# Mutational analysis of a nanobody designed against a GNAT family N-acetyltransferase

The target was a GNAT family N-acetyltransferase from Cohnella.

Target sequence: MNNEELPILTLTPMTEQDGQAICDWRYPPPYELFKWPTWAWMVENDREFADPDLRREQFLSTRIRNTGELVGYVQLFPMDRTLRIGMGLHPEYCDRGLGTILTKLVVEEAQRRRPEAEVDLEVEQWNTRAIRVYEKSGFAKTDSYTRKATHGTVSLFVMVWREE

Starting nanobody, numbered sequentially along the chain: QVQLQESGGGLVQAGGSLRLSCAASGSDISRSRLGWYRQAPGKEREFVATINNTTKARYADSVKGRFTISRDNAKNTVYLQMNSLKPEDTAVYYCAVLGFAHSFGGELDDYWGQGTQVTVSS

A model of the two together, with the target as the first chain:
């Protein structure tokens, strides 16, 4: 996609309807694991943005400014001296240069919320697309490790945002 | 590098009580959903209780009225008070930090403790 026509993105409070829509997104290989469980399952289990308190405090929706179209989300997870971030884009908006835009938006929000905190993320080592986005956005790899997660063993990089 | 350590398990007679603790280190978990799960031999791990970042708790039907989950954010610790214990409560109990952020995608990626054994004799 040509960068001349990239949309302006905004972060907005996540609504219940946004959460429902996000749970319907399905990704092509190799990104199938980016999907969320069904909304019904999320509500039954009080998971992530299906919990109204967590949704309000940790999640924001990403929209195209002039149309209001929901195209992504971010999570800001406060830790002791770190604000850990996560994000996602609608499948149709992946590989269109929006990842870097979204990443910079979430870093700006993280700095506004906790200016003294380090901003970091964890990314699966196989996900070279996301890693490139994070490096272009000012993140650097600072560690790597393997751990057991709910869906099996994962190998991860830890990346920390660096001021330029 | 959140690390979780359960304690308080042991052998207890039916009808008795135990209080499990799970201390977290390496990160402040005060904003996390926390949970207790259990696994009996030969069975899948099952949900016991969760507590959100405020104080809202949810329980498996099998433990409602007998178990209470609570948290002490100042000690970075989650608790499970287990009363009126039954032999069927015998299991390894695990604490978890749920809904931890990860960089891209919606995969549920939780942190788990090592587990503590609870054995309820008749």
């Amino acid at each position: 996609m040509n960068n001349e026509e990239l949309p302006i993105l905004t972060l907005t409070p996540m609504t219940e309807q946004d959460g429902q829509a996000i749970c319907d997104w399905r990704y092509p290989p190799p990104y199938e694991l980016f999907k969320w469980p069904t909304w019904a399952w999320m509500v039954e289990n009080d998971r992530e943005f299906a919990d109204p308190d967590l949704r309000r405090e940790q999640f924001l929706s990403t929209r195209i400014r002039n149309t209001g179209e929901l195209v992504g989300y971010v999570q800001l997870f406060p830790m002791d001296r770190t604000l850990r971030i996560g994000m996602g884009l609608h499948p149709e908006y992946c590989d269109r240069g929006l990842g870097t835009i979204l990443t910079k938006l979430v870093v700006e929000e993280a700095q506004r919320r906790r200016p003294e905190a380090e901003v970091d993320l964890e990314v699966e080592q196989w996900n070279t697309r996301a890693i490139r986005v994070y490096e272009k956005s000012g993140f650097a790899k600072t560690d790597s490790y393997t751990r057991k997660a709910t869906h099996g063993t994962v190998s991860l990089f830890v990346m920390v945002w660096r001021e330029e | 590098q959140v690390q979780l350590q359960e304690s308080g398990g042991g052998l207890v007679q039916a009808g008795g009580s135990l209080r499990l603790s799970c201390a977290a280190s390496g990160s402040d978990i005060s904003r996390s959903r926390l949970g207790w799960y259990r696994q009996a031999p030969g069975k899948e791990r099952e949900f016991v209780a969760t507590i959100n970042n405020t104080t809202k708790a949810r329980y498996a039907d099998s433990v409602k009225g007998r178990f209470t989950i609570s948290r002490d954010n100042a000690k970075n610790t989650v608790y499970l008070q287990m009363n009126s214990l039954k032999p069927e409560d015998t299991a390894v109990y695990y604490c978890a930090v749920l809904g931890f952020a990860h960089s891209f995608g919606g995969e549920l990626d939780d942190y788990w403790g090592q587990g503590t054994q609870v054995t309820v004799s008749s």

All structures were generated by modelling, and the effects on binding were predicted from them rather than measured.

## Trial 1

Together, p.Arg33Lys, p.Phe104Pro and p.Gly105Ser left predicted binding about unchanged. In CDR1, Lys33 kept the salt bridge to target Asp51 and added one to Asp46, suggesting that either cation suited this acidic patch. In CDR3, Pro104 retained target Phe34 but lost Met87, Gly88 and Ala130, while Ser105 exchanged a backbone hydrogen bond to target Tyr73 for contact with Phe34. The binder shifted, and the starting design remained the parent.

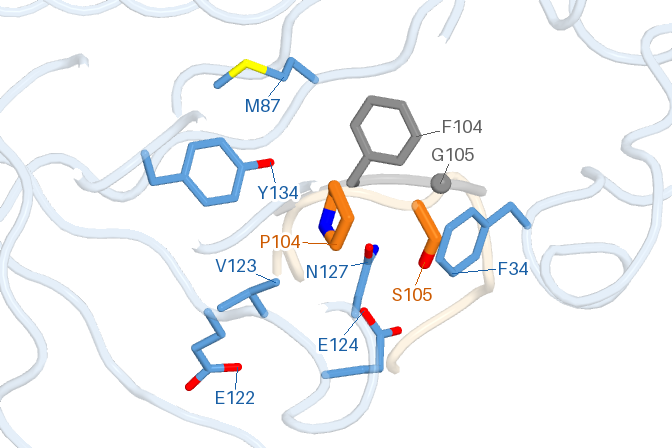
Mutations p.Phe104Pro and p.Gly105Ser, with old side chains in gray, new ones in orange and target residues, including Phe34 and Met87, in blue. The close-ups each come from a single predicted structure, whose polar contacts are dashed; the description keeps to bonds found in a majority of the models.

## Trial 2

The variant carrying p.Arg58Trp and p.Ala101Asp was a far poorer predicted binder and was discarded. It could not be placed reliably, so only the parent's contacts offered clues. Tryptophan removed the CDR2 charge that had paired with target Asp46, and aspartate put a carboxylate where CDR3 had rested against target Gln75 and Phe77. Either could have been costly.

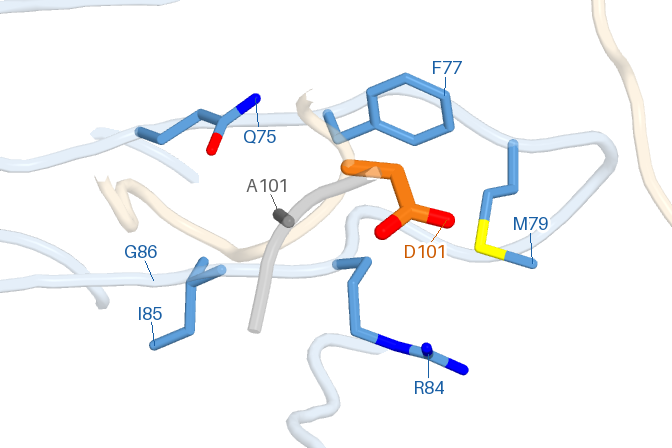
Mutation p.Ala101Asp, laid onto the parent's pose, near target Gln75, Phe77 and Arg84.

## Trial 3

The calculation favored p.Arg31Tyr with p.Gly106Pro, and this variant became the parent. Tyr31 gave up a salt bridge to target Glu57 but gained packing against Phe77 and a hydrogen bond to Arg114. Pro106 replaced glycine's backbone hydrogen bond to target Phe34 with packing across Phe34, Lys35 and Trp36. Rings meeting aromatic surfaces may have outweighed the lost polar contacts, although neither mutation was tested alone.

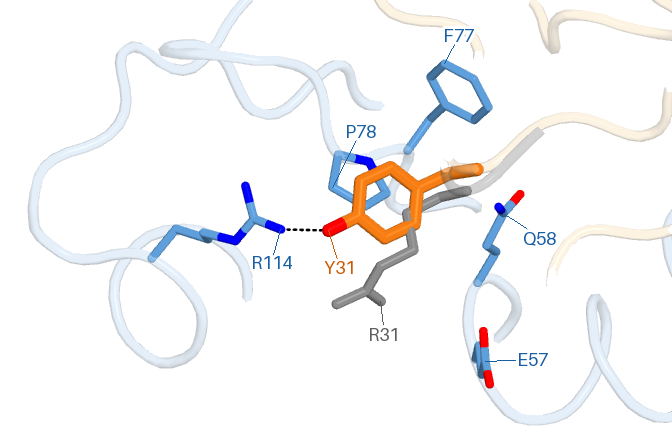
Mutation p.Arg31Tyr beside target Glu57, Phe77 and Arg114.

## Trial 4

Introducing p.Leu98Arg and p.Leu108Thr into CDR3 was predicted to weaken binding, and neither was kept. Leu98 had only grazed the target, whereas Arg98 hydrogen-bonded to the backbone of target Asn45 and Asp46 but lay near the positive Arg47. Thr108 bonded to that arginine while giving up leucine's packing against target Pro37, Trp41 and Glu48. Repulsion and lost hydrophobic contact plausibly outweighed the new bonds.

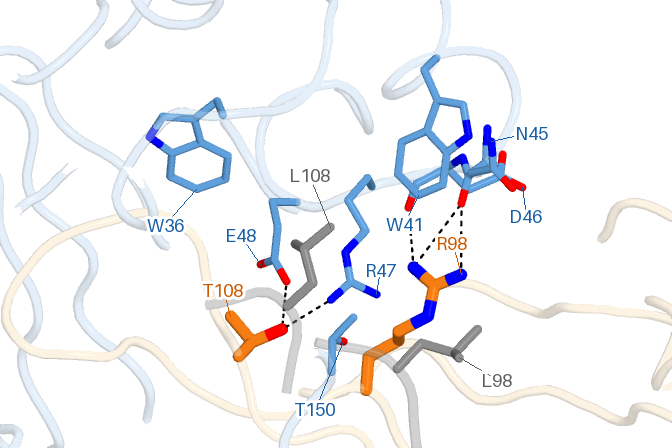
Mutations p.Leu108Thr and p.Leu98Arg with target Trp41, Asp46 and Arg47.

## Trial 5

With p.Phe104Leu and p.Asp109Tyr, the design outperformed the parent in silico and replaced it. Phe104 had lain among target Phe34, Met87, Gly88, Ala130 and Tyr134; the smaller leucine settled against strand residues Glu122 and Val123. Tyr109 lost the salt bridge to target Arg147 but packed against that residue, Ala149 and Val154. This broader strand contact may have compensated for the backbone hydrogen bonds lost by binder Ser103.

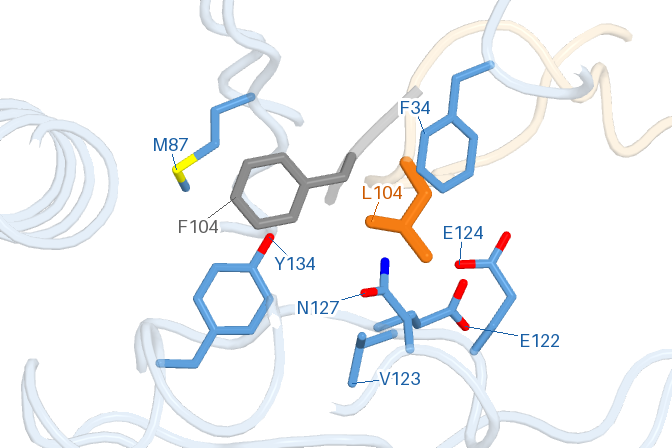
Mutation p.Phe104Leu among target Phe34, Met87, Glu122 and Val123.

## Trial 6

The combination of p.Asn52His, p.Arg58Asn and p.Gly105Tyr was strongly disfavored by the calculation and was dropped. In CDR2, His52 kept a hydrogen bond to target Asp51 but lost the one to Asp53. Asn58 reduced the salt bridge with target Asp46 to a neutral side chain's hydrogen bond and no longer reached Glu44. Tyr105, like the glycine before it, made little contact. The binder shifted, perhaps because its hold on the acidic patch had loosened.

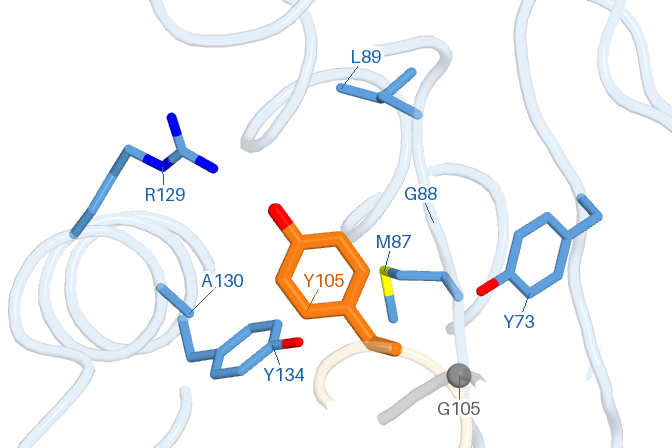
Mutation p.Gly105Tyr with target Tyr73, Met87 and Tyr134.

## Trial 7

Pairing p.Leu98Asn with p.Ala101Asp was predicted to be very harmful, so the parent stood. Asn98 formed new hydrogen bonds to target Arg47 and Glu48, but the binder moved, and Asp101 left target Phe77 to lie near the negative Glu122. Both variants containing Asp101 had now fared very badly, suggesting that an acid was unsuitable there, though each carried a second mutation.

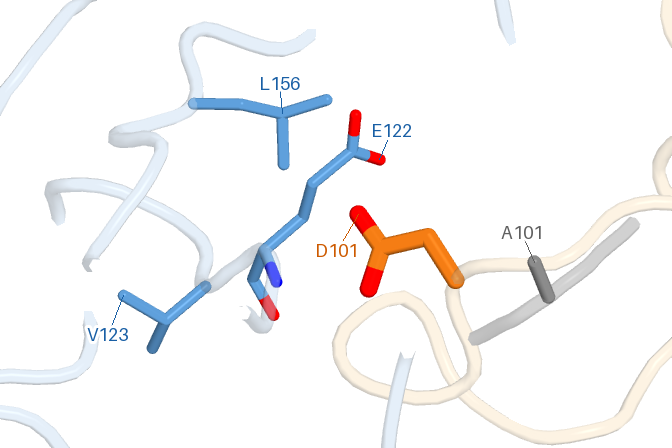
Mutation p.Ala101Asp near target Glu122, Val123 and Leu156, with the parent laid onto the new pose.

## Trial 8

A variant with p.Asp28Arg and p.Phe100Met underperformed in silico and was set aside. Arg28 in CDR1 removed a like-charge pairing with target Asp80 and packed against it. Met100 still met target Phe77, but binder Ala101 no longer did. Since the charge change looked benign, a flexible methionine may have been a poor substitute for an aromatic ring.

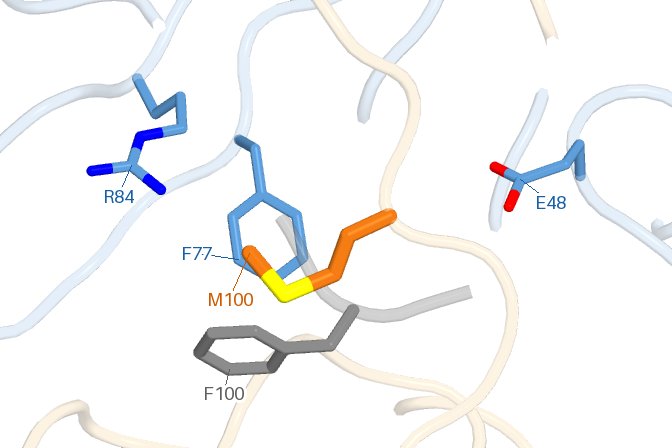
Mutation p.Phe100Met beside target Glu48, Phe77 and Arg84.

## Trial 9

Mutations p.Ser32Met and p.Gly99His were predicted to weaken binding greatly and were rejected. In the parent, Ser32 lightly touched target Phe77, and Gly99 skirted target Arg47 and Glu48. No dependable arrangement emerged for the variant, so the cause was uncertain, but these small residues may have occupied spaces too tight for larger ones.

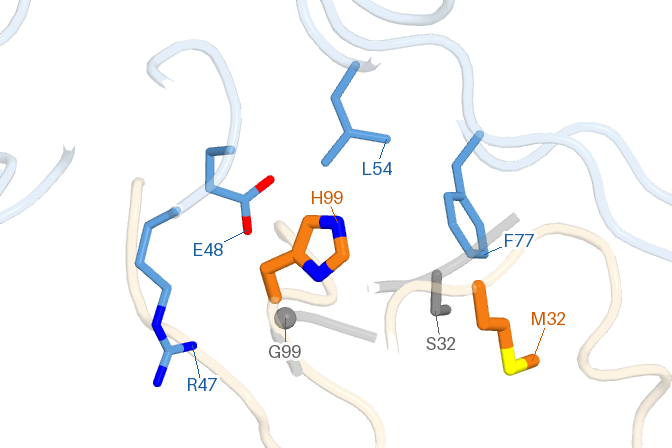
Mutations p.Gly99His and p.Ser32Met with target Arg47, Glu48 and Phe77.

## Trial 10

Combining p.Ser103Gly and p.Tyr109Leu gave a poorer predicted binder, leaving the parent in place. Gly103 lost serine's packing against target Arg84 and its hydrogen bond to the Glu122 backbone. Leu109 abandoned tyrosine's contacts with target Arg147, Ala149 and Val154. CDR3 made new contacts elsewhere, which apparently did not make up for these losses.

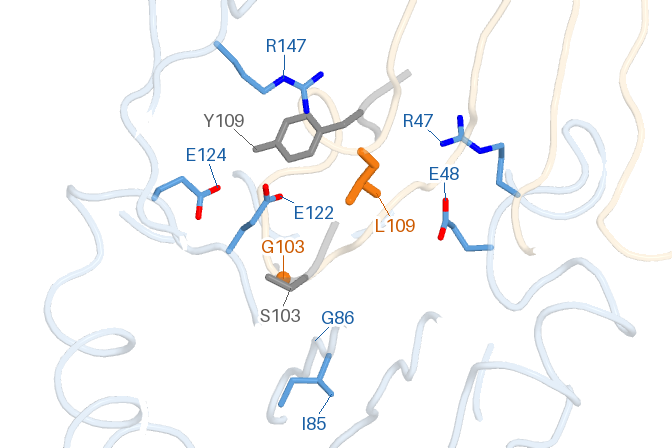
Mutations p.Ser103Gly and p.Tyr109Leu with target Arg47, Glu122 and Arg147.

## Trial 11

The calculation disfavored p.Leu98Glu with p.Tyr109Gln, and both were discarded. Glu98 gained a salt bridge to target Arg47, but Gln109 lost the aromatic ring's packing around target Arg147. The binder also shifted, breaking the bridge from its Arg33 to target Asp51. As in trials 4 and 7, new polar contacts at position 98 did not yield a net gain.

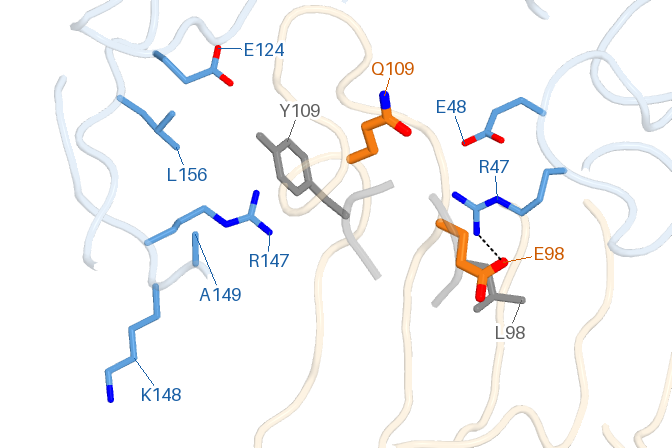
Mutations p.Tyr109Gln and p.Leu98Glu with target Arg47, Arg147 and Ala149.

## Trial 12

The triple mutant p.Asp28Tyr, p.Asn53Val and p.Arg58His underperformed severely in silico and was not retained. Tyr28 moved from beside target Asp80 onto Met79. Val53 lost asparagine's hydrogen bond to target Glu57, while His58 still touched target Asp46 but lacked arginine's salt bridge and its bond to the Glu44 backbone. Neighbouring CDR2 contacts also disappeared, again suggesting that this polar network mattered.

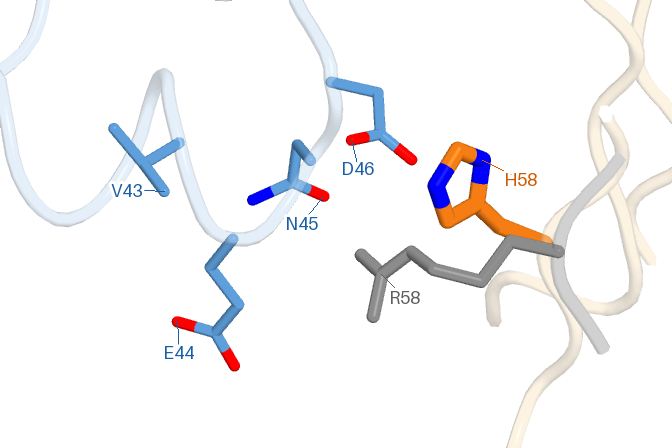
Mutation p.Arg58His beside target Glu44, Asn45 and Asp46.

## Trial 13

Jointly, p.Arg33Lys, p.Ala101Ser and p.Ser103Gly were predicted to be harmful, and the parent was kept. Lys33 bridged target Asp46 and Asp51, as in the neutral first trial. Ser101 lost alanine's contact with target Phe77, and Gly103 lost serine's contacts with target Arg84 and Glu122. The CDR3 mutations therefore seemed the likelier cause.

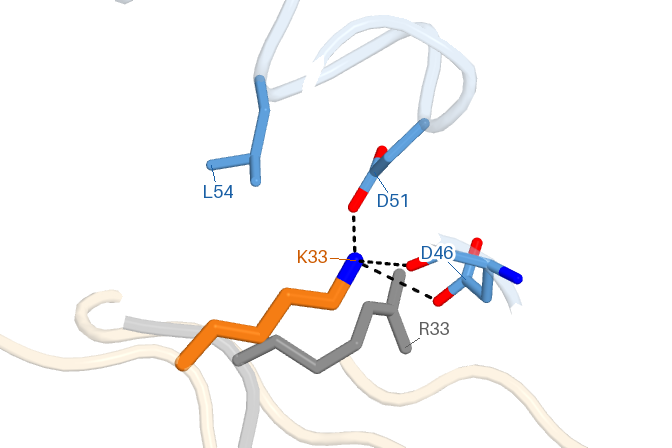
Mutation p.Arg33Lys with target Asp46, Asp51 and Leu54.

## Trial 14

Predicted binding weakened with p.Asn53Ile and p.Ser103Val, so neither was carried forward. Ile53 packed along target helix residues Asp53, Leu54 and Glu57 but could not reproduce the hydrogen bond to Glu57. Val103 left target Arg84 and Glu122 for Leu33 and Phe34 as the binder repositioned. Nonpolar packing apparently did not replace the directional bonds of the original side chains.

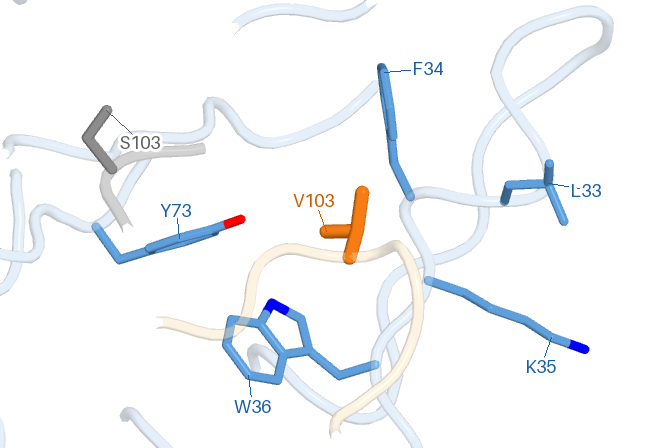
Mutation p.Ser103Val near target Leu33 and Phe34, with the parent laid onto the new pose.

## Trial 15

The p.Asp28His and p.Pro106Met variant was a poorer predicted binder and was dropped. His28 removed the negative charge near target Asp80 but made little contact. Met106 kept target Trp36 and exchanged Phe34 and Lys35 for Pro37, Trp41, Arg47 and Glu48. Binder Ala101, Ser103 and Glu107 each lost a contact, hinting that proline's rigidity had helped to organize CDR3.

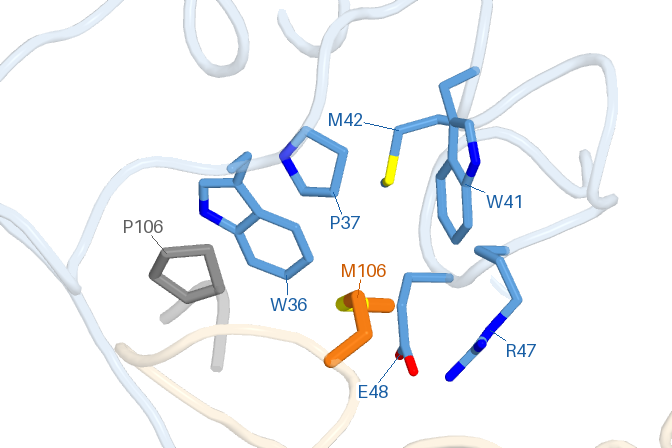
Mutation p.Pro106Met near target Trp36, Pro37 and Trp41, with the parent laid onto the new pose.

## Trial 16

Together, p.Tyr31Arg, p.Gly105Ser and p.Asp110Thr were predicted to strengthen binding, and the variant became the parent. Arg31 lost tyrosine's bond to target Arg114 but restored the Glu57 salt bridge while retaining Phe77 and Pro78. Where glycine had made scant contact, Ser105 packed against target Leu33 and Phe34 and bonded to Glu124 through both backbone and hydroxyl. Thr110 traded a salt bridge to target Arg47 for a backbone hydrogen bond to Arg147. No mutation could be credited alone; Ser105 had also appeared in the neutral first trial, so any benefit probably depended on its neighbours.

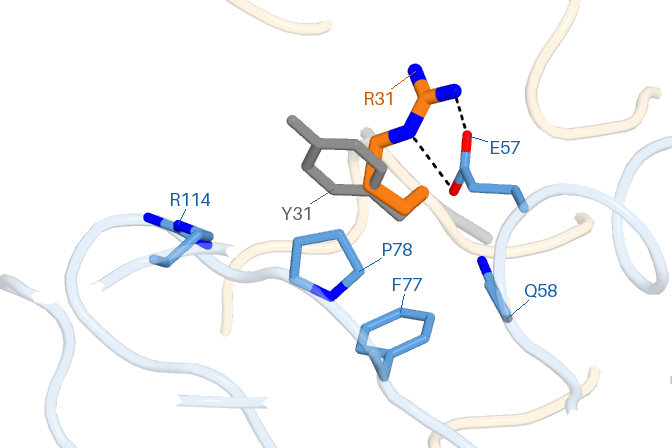
Mutation p.Tyr31Arg beside target Glu57, Phe77 and Pro78.

## Trial 17

The pair p.Arg31Tyr and p.Ser32Tyr was disfavored by the calculation and was not adopted. Tyr31 lost the bonds to target Glu57 and Gln58 and turned toward Met79 and Asp80, where binder Asp28 lost contacts. Tyr32 met target Phe77, as serine had. Because Tyr31 had belonged to a favored variant in trial 3, its bulky neighbour or the altered CDR3 may have made the difference.

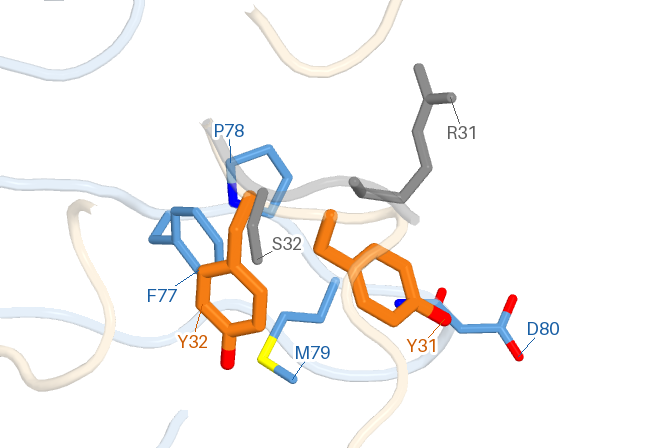
Mutations p.Arg31Tyr and p.Ser32Tyr near target Phe77, Met79 and Asp80, with the parent laid onto the new pose.

## The final design and the target's predicted preferences

The best design came from trial 16 and was a far better predicted binder than the starting nanobody. It carried p.Phe104Leu, p.Gly105Ser, p.Gly106Pro, p.Asp109Tyr and p.Asp110Thr, all in CDR3, and its interface was modelled with confidence.

Final sequence: QVQLQESGGGLVQAGGSLRLSCAASGSDISRSRLGWYRQAPGKEREFVATINNTTKARYADSVKGRFTISRDNAKNTVYLQMNSLKPEDTAVYYCAVLGFAHSLSPELYTYWGQGTQVTVSS

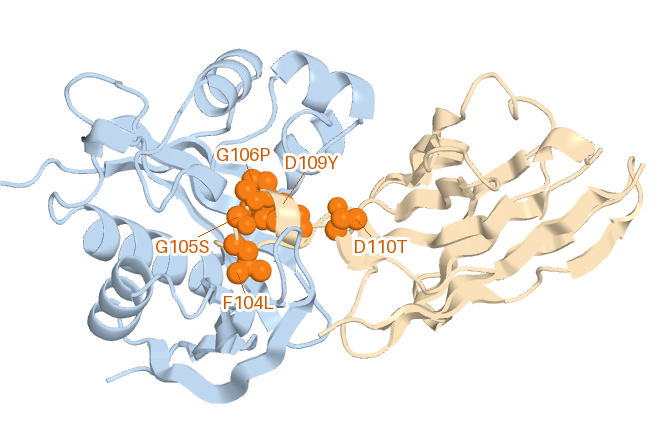
The final complex, with the target in pale blue, the binder in pale orange and side chains differing from the start as orange spheres.

The predictions favored cations and hydrogen-bond donors facing the target's acidic Asp46, Asp51, Asp53 and Glu57. The binder supplied these through Arg31, Arg33, Asn52, Asn53, Thr54, Lys56 and Arg58, with lysine at 33 and tyrosine at 31 tolerated in some backgrounds. Around target Phe77 and Arg84, favored designs combined an aromatic Phe100 with small residues at 32, 99 and 101.

Further along CDR3, the predictions favored an aliphatic Leu104 against the target strand from Glu122 to Glu124, a small hydroxyl-bearing Ser105 bonded to target Glu124, and a rigid Pro106 against target Phe34 and Trp36. Binder Leu108, Thr110 and Tyr111 gathered around target Arg147. Aromatic Tyr109 finally lay against target Trp36 and Glu48, so its partners depended on the surrounding loop.

Disfavored variants included those that removed Arg58, made position 53 hydrophobic, placed an acid at 101, enlarged 32 or 99, made 98 polar, or replaced Ser103, Pro106 or Tyr109. Because mutations were always combined, these cautions were inferred from groups of changes rather than established for single residues.